# Substitutions in a minibinder against a Bacillota Dabb family protein

Target sequence: MMVKHLVSWKFKPELSEEQKAAVAAEFNERLQAVKAVAEGVVDVKVIAPPLPTSSADIVLDSTFVSAEALAAYQVHPGHVEAVGVCVKPYLTDRTCCDYECE

Starting binder, 86 residues: MREELIARFRERGYTLLEEFARELAEEAAEKHGVNKEDMVDYILLYGLLQAEGKSEEEIERELRKKFGKKYDRFDESYMEIISELN

Predicted starting complex, target first:
Amino acid sequence: MMVKHLVSWKFKPELSEEQKAAVAAEFNERLQAVKAVAEGVVDVKVIAPPLPTSSADIVLDSTFVSAEALAAYQVHPGHVEAVGVCVKPYLTDRTCCDYECE
Amino acid sequence: MREELIARFRERGYTLLEEFARELAEEAAEKHGVNKEDMVDYILLYGLLQAEGKSEEEIERELRKKFGKKYDRFDESYMEIISELN
Repeated sequence: MMVKHLVSWKFKPELSEEQKAAVAAEFNERLQAVKAVAEGVVDVKVIAPPLPTSSADIVLDSTFVSAEALAAYQVHPGHVEAVGVCVKPYLTDRTCCDYECE
Repeated sequence: MREELIARFRERGYTLLEEFARELAEEAAEKHGVNKEDMVDYILLYGLLQAEGKSEEEIERELRKKFGKKYDRFDESYMEIISELN
């Protein structure tokens, strides 16, 4: 009945290692702030870098009590700002998988 | 109204939201044919009501009141655009 929201990206090629670390830290900080105030957000983890066998550079692993909670989270002003600050300028090659879990 | 919404967001620490709402509204206008300025207001009002702790039922009621028959198209457009970015 819970919902997993798994998203992966690559960093844009012009980013330095310092920029990559800063983007990941900022993204995580902003999403933790959304979790703290948004209803139905069970967990949010920003993983950067994932294990070296991964084709992606950065992963969002998030869990919600329902599809409705996921939808509300996506339009939450904190999430909108997180995307605008961290994702649009620095991340590319987005892949998303949403599925039900226990 | 827009200026009041922006001031309320700043009080809550959302200082960049107008900028990003305009970017999202531009995408919605391009992809779905909705009016850009109305869509900016839609996104800002939706976000403010969430930040104020309103339920989704209260938010829908307020958005339907403000946007009337346009509500269904605006909400569908917004959910599609935002789902592509996260």

The site on this Dabb family protein centered on a largely helical stretch from A72 to G84, with R94 nearby. Binder residues 14–17 gathered around target P77 and E81, while the binder's third and fifth helices met target V75. Nothing was tested at the bench; all structures and binding effects are model predictions. Each step was compared with the parent sequence, the best design up to then.

## Step 1: N86->L

The binder's terminal N86 hydrogen-bonded to target Q74 and R94 and touched H79. As for N86->L, the binder was predicted to bind about as well as before. Leucine lay against target H79 and V83 and kept the backbone hydrogen bond to R94, so nonpolar contact may have offset the lost side-chain bonds. It was not retained.

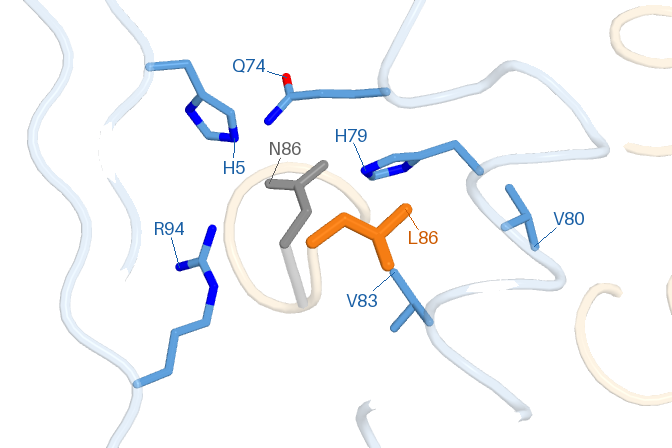
N86->L near target Q74, H79, V83 and R94, with the old side chain gray, the new one orange and target residues blue. Here and below, any dashes link polar atoms that lie close in one sampled model; only those that persist from model to model count as bonds in the text.

## Step 2: Y14->K

Loop residue Y14 rested on target P77, G78 and E81. The modeled complex suggested that Y14->K greatly loosened binding. No reliable pose emerged. Lysine probably could not replace a flat ring over proline and glycine, despite the acidic neighbor.

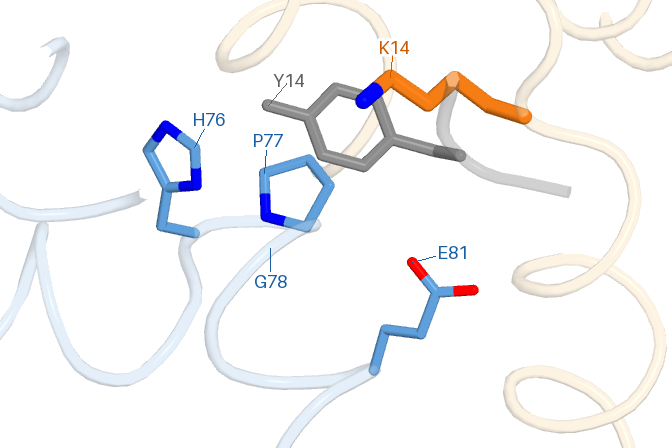
Y14->K beside target P77, G78 and E81.

## Step 3: M79->R

M79, in the binder's fifth helix, touched target V75. In terms of predicted binding, M79->R made the binder far superior, and this became the parent sequence.

Arginine itself held no persistent target contact, but the pose shifted. Binder T15 gained a side-chain hydrogen bond to target E81, L16 reached G84, and F20 moved from E81 and G84 to V75. The benefit presumably came from this reseating.

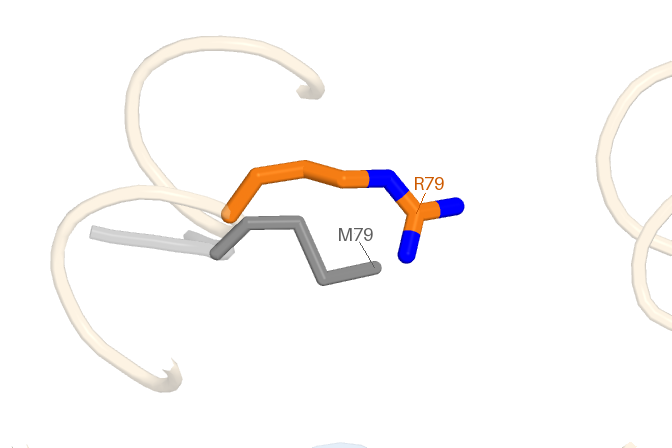
M79->R, with the old binder overlaid on the new pose and no target residue close enough to draw.

## Step 4: L85->F

L85, in the binder's tail, only grazed target Q74 and V75. With L85->F introduced, predicted affinity fell sharply. Phenylalanine reached target V83 and K88, but the binder shifted and lost the T15, L16 and F20 contacts gained in step 3. The ring may have drawn it out of position.

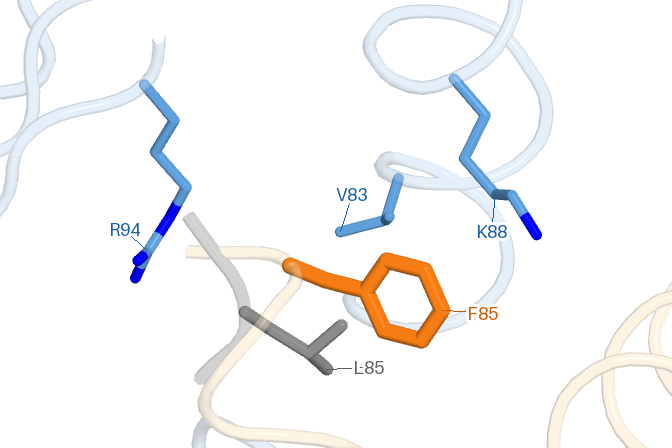
L85->F near target V83, K88 and R94, with the old binder overlaid on the new pose.

## Step 5: N86->S

In the parent sequence, N86 held target R94 through a backbone hydrogen bond. As for N86->S, the binder ended up with much weaker predicted binding. Serine bonded to target Q74 and H79 instead, and the gains of step 3 disappeared as the pose moved. Releasing R94 may have cost the tail its anchor.

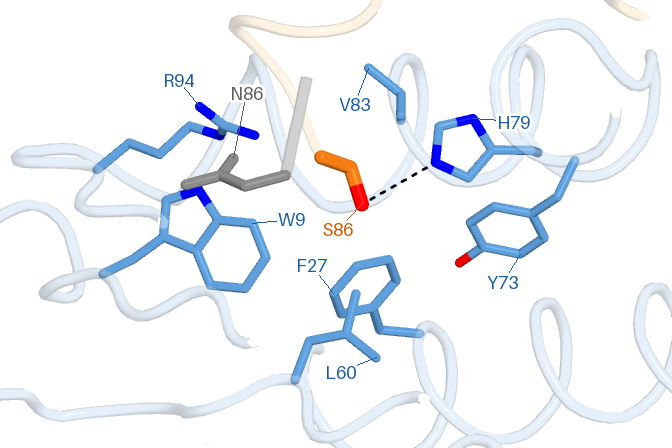
N86->S near target Y73, H79, V83 and R94, with the old binder overlaid on the new pose.

## Step 6: L17->M

L17, in the binder's second helix, sat against target P77 and V80. The modeled complex suggested that L17->M tightened binding, and it was carried into the parent sequence. Methionine kept both partners, while binder T15 added packing against target E81 and Y78 against V75. A flexible, unbranched chain likely let the surfaces settle together.

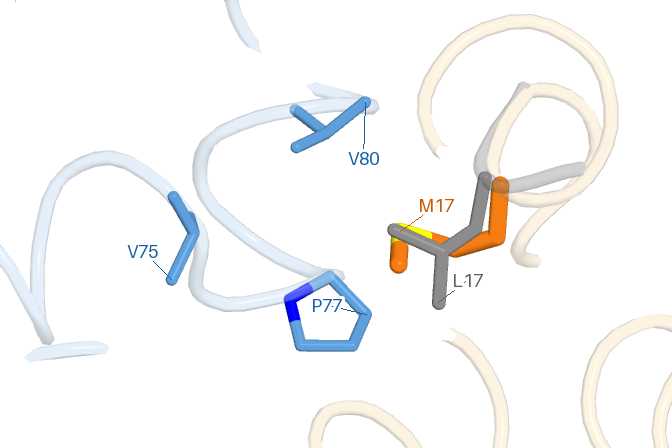
L17->M beside target V75, P77 and V80.

## Step 7: E56->P

E56, in the binder's fourth helix, made a backbone hydrogen bond to target E39, bringing like charges close. For binding, E56->P presumably left the binder on par with the parent sequence, which was kept. Proline still touched E39, and relief from repulsion may have balanced the lost bond.

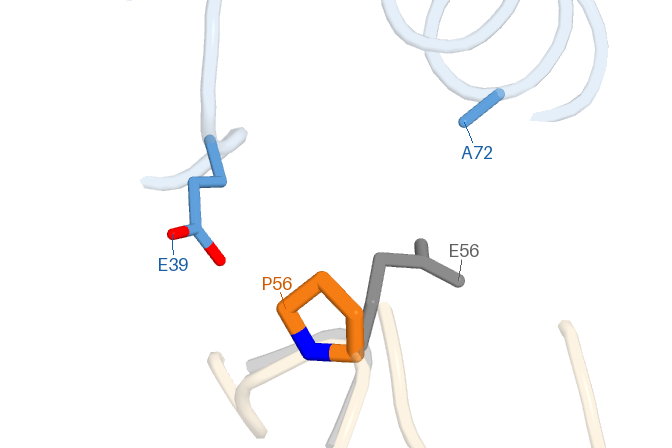
E56->P near target E39 and A72.

## Step 8: M17->W

Binder M17 covered target P77 and V80. With M17->W introduced, computed affinity dropped steeply. The variant could not be placed with confidence, perhaps because the rigid indole was too large for this spot.

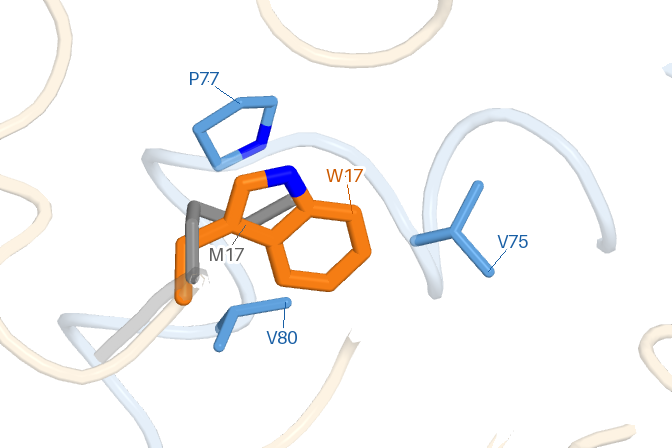
M17->W near target V75, P77 and V80, with the variant overlaid on the earlier pose.

## Step 9: F9->Y

F9, in the binder's first helix, leaned on target P77. As for F9->Y, the binder was expected to bind worse. Tyrosine still met P77, but the pose shifted, costing binder T15 its side-chain hold on target E81 and L16 its contact with G84. The added hydroxyl may have fitted poorly at this nonpolar contact.

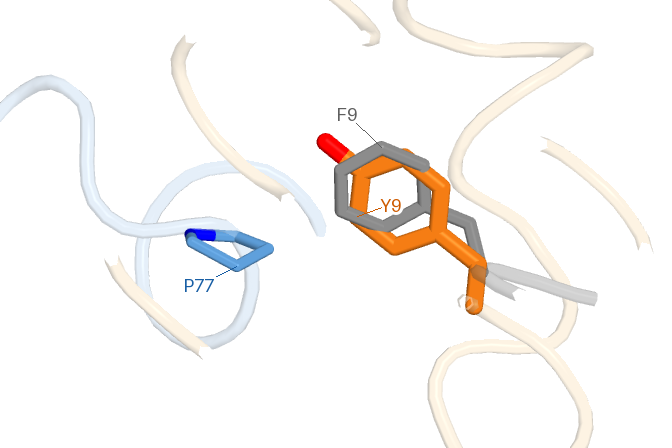
F9->Y beside target P77.

## Step 10: M17->Y

The parent's M17 still rested on target P77 and V80. The model suggested that M17->Y loosened binding substantially. Tyrosine kept those partners and added target E81, but the binder moved, breaking T15's side-chain bond to E81 and L16's contact with G84. Together with step 8, this suggested that aromatic bulk did not fit here.

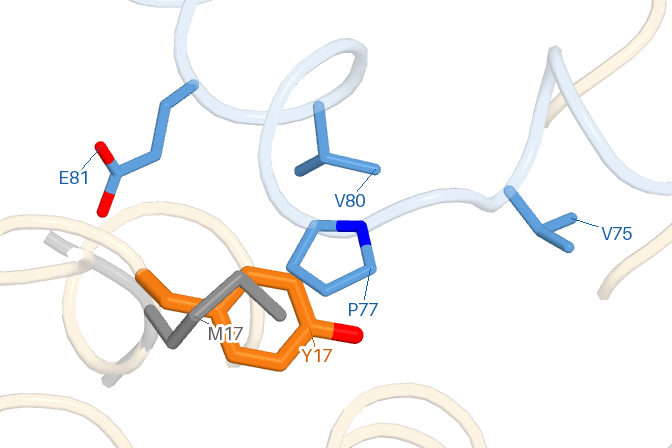
M17->Y near target P77, V80 and E81, with the old binder overlaid on the new pose.

## Step 11: G47->D

G47, in the binder's third helix, brushed target P77. In predicted binding, G47->D made the binder far inferior to the parent sequence. Aspartate only skimmed target V75 and P77, and binder A51 gained contact with P77. These contacts did not explain the loss, though placing a charge beside nonpolar residues could be costly.

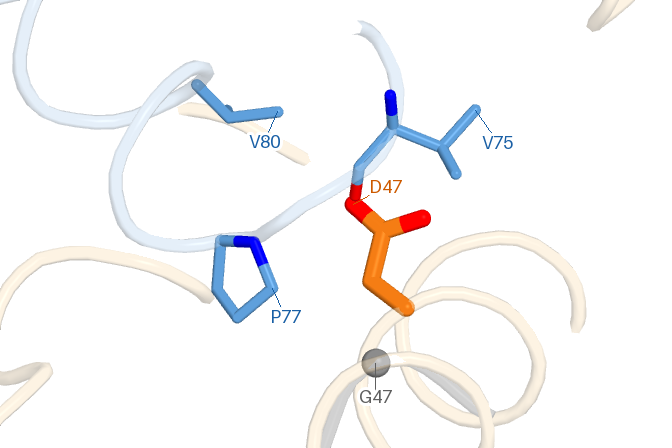
G47->D near target V75, P77 and V80.

## Step 12: F20->W

F20, in the binder's second helix, lay on target V75 and V80. With F20->W introduced, modeled affinity fell. Tryptophan touched the same valines, so the contacts offered no clear cause; the larger ring may have fitted less comfortably.

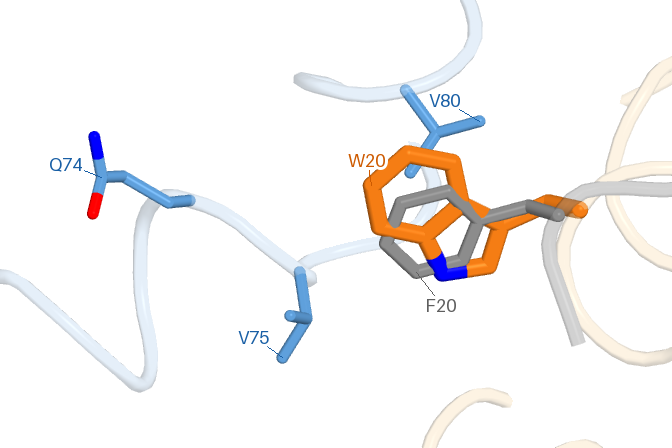
F20->W near target Q74, V75 and V80.

## Step 13: T15->K

Loop residue T15 packed against target E81 and hydrogen-bonded to it through both backbone and side chain. As for T15->K, predicted binding ended up far worse. Lysine kept only the backbone bond and formed no salt bridge. The pose shifted, pulling binder F20 off target V75 and V80. Threonine's short hydroxyl apparently mattered more than charge complementarity.

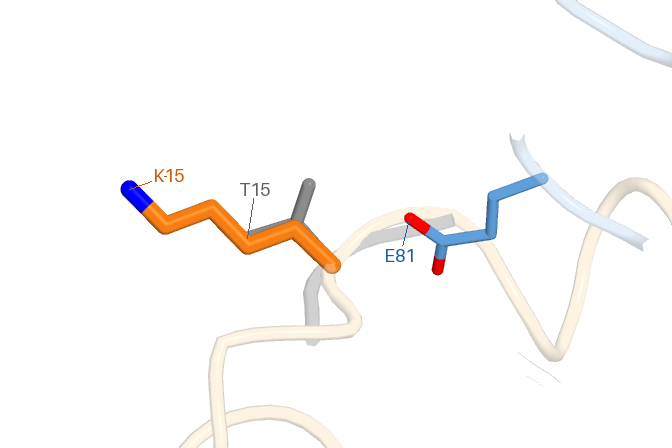
T15->K beside target E81, with the old binder overlaid on the new pose.

## Step 14: L48->Y

L48, in the binder's third helix, had no lasting target contact. The modeled complex suggested that L48->Y left binding about the same, and it was not adopted. Tyrosine also stayed off the target, which likely explained the tolerance, although binder Y14 lost its packing against target E81.

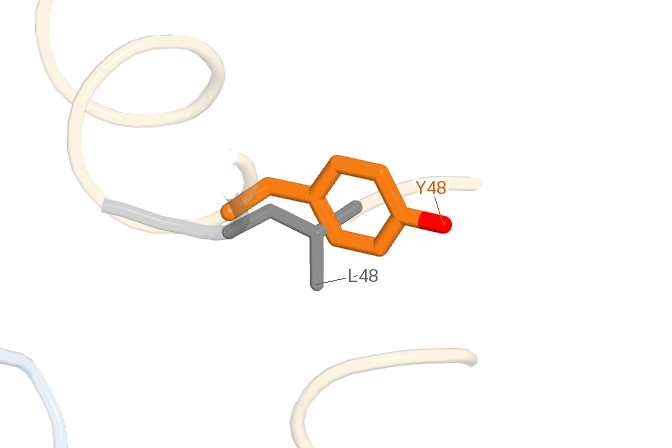
L48->Y, with no target residue close enough to draw.

## Step 15: N86->F

Binder N86 now bonded to target R94 through both backbone and side chain. In terms of binding, N86->F presumably made the binder inferior. Phenylalanine rested on target Q74 and gave up R94. Serine had also lost R94, whereas the tolerated leucine, on an earlier parent, had kept the backbone bond, so that link probably mattered.

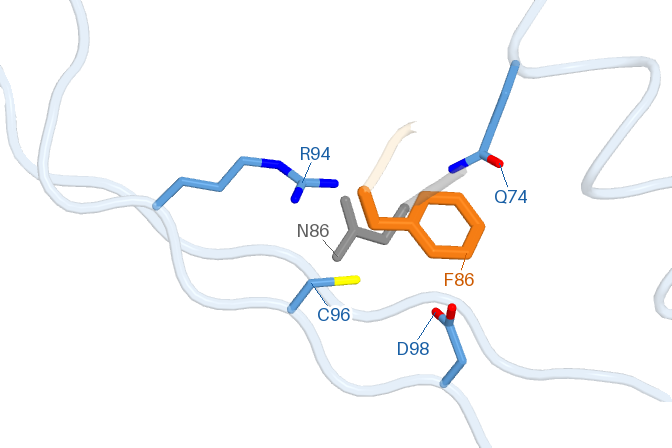
N86->F near target Q74, R94 and C96.

## Step 16: L85->V

Binder L85 lightly touched target Q74 and V75. With L85->V introduced, predicted affinity held steady, and the parent sequence stayed. Valine packed against target Q74 and made a backbone hydrogen bond to it, while binder Y78 lost V75, perhaps an even trade.

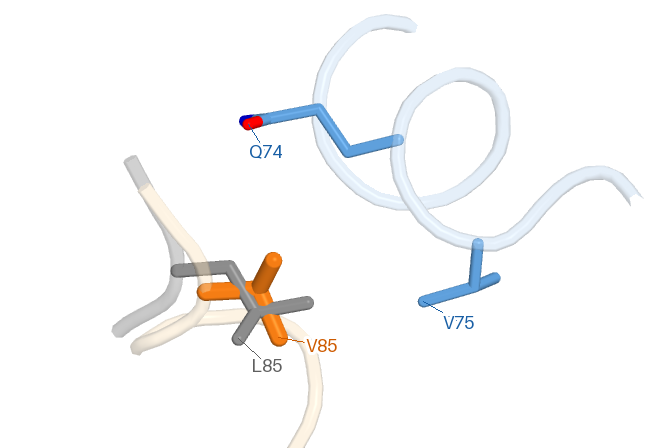
L85->V beside target Q74 and V75.

## What the target wants

The best design carried L17->M/M79->R. Its modeled interface was confident, and its predicted binding was far better than the starting binder's.

Final sequence: MREELIARFRERGYTLMEEFARELAEEAAEKHGVNKEDMVDYILLYGLLQAEGKSEEEIERELRKKFGKKYDRFDESYREIISELN

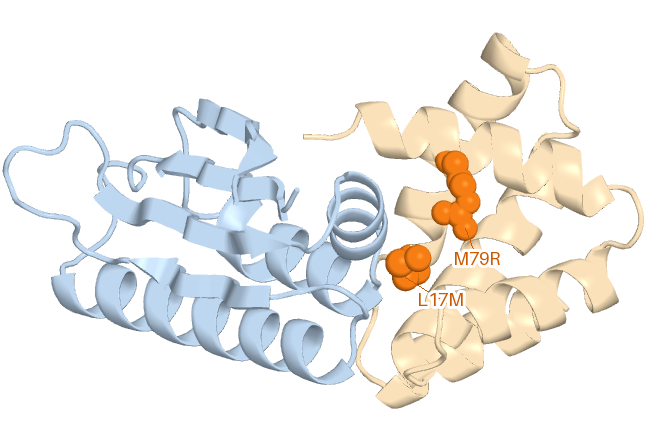
The final complex, with the target pale blue, the binder pale orange and side chains that differ from the start as orange spheres.

The predictions favored nonpolar cover for target V75, P77 and V80: phenylalanine at binder positions 9 and 20, tyrosine at 14 and flexible methionine at 17. Binder Y78 and I82 on target V75, and Q50 bonding to A72 and H76, also contributed contacts but were never varied.

Target E81 was best served by backbone hydrogen bonds from binder residues 15 and 16 plus threonine's hydroxyl, and target R94 by a backbone bond from residue 86. Arginine was favored over methionine at binder position 79, apparently through the pose it allowed. Position 85 suited an aliphatic side chain, while 48 and 56 tolerated the changes tried.

The predictions argued against lysine at binder position 14 or 15, aspartate at 47, aromatics at 17 or 85, larger side chains at 9 or 20, and tail substitutions that released target R94.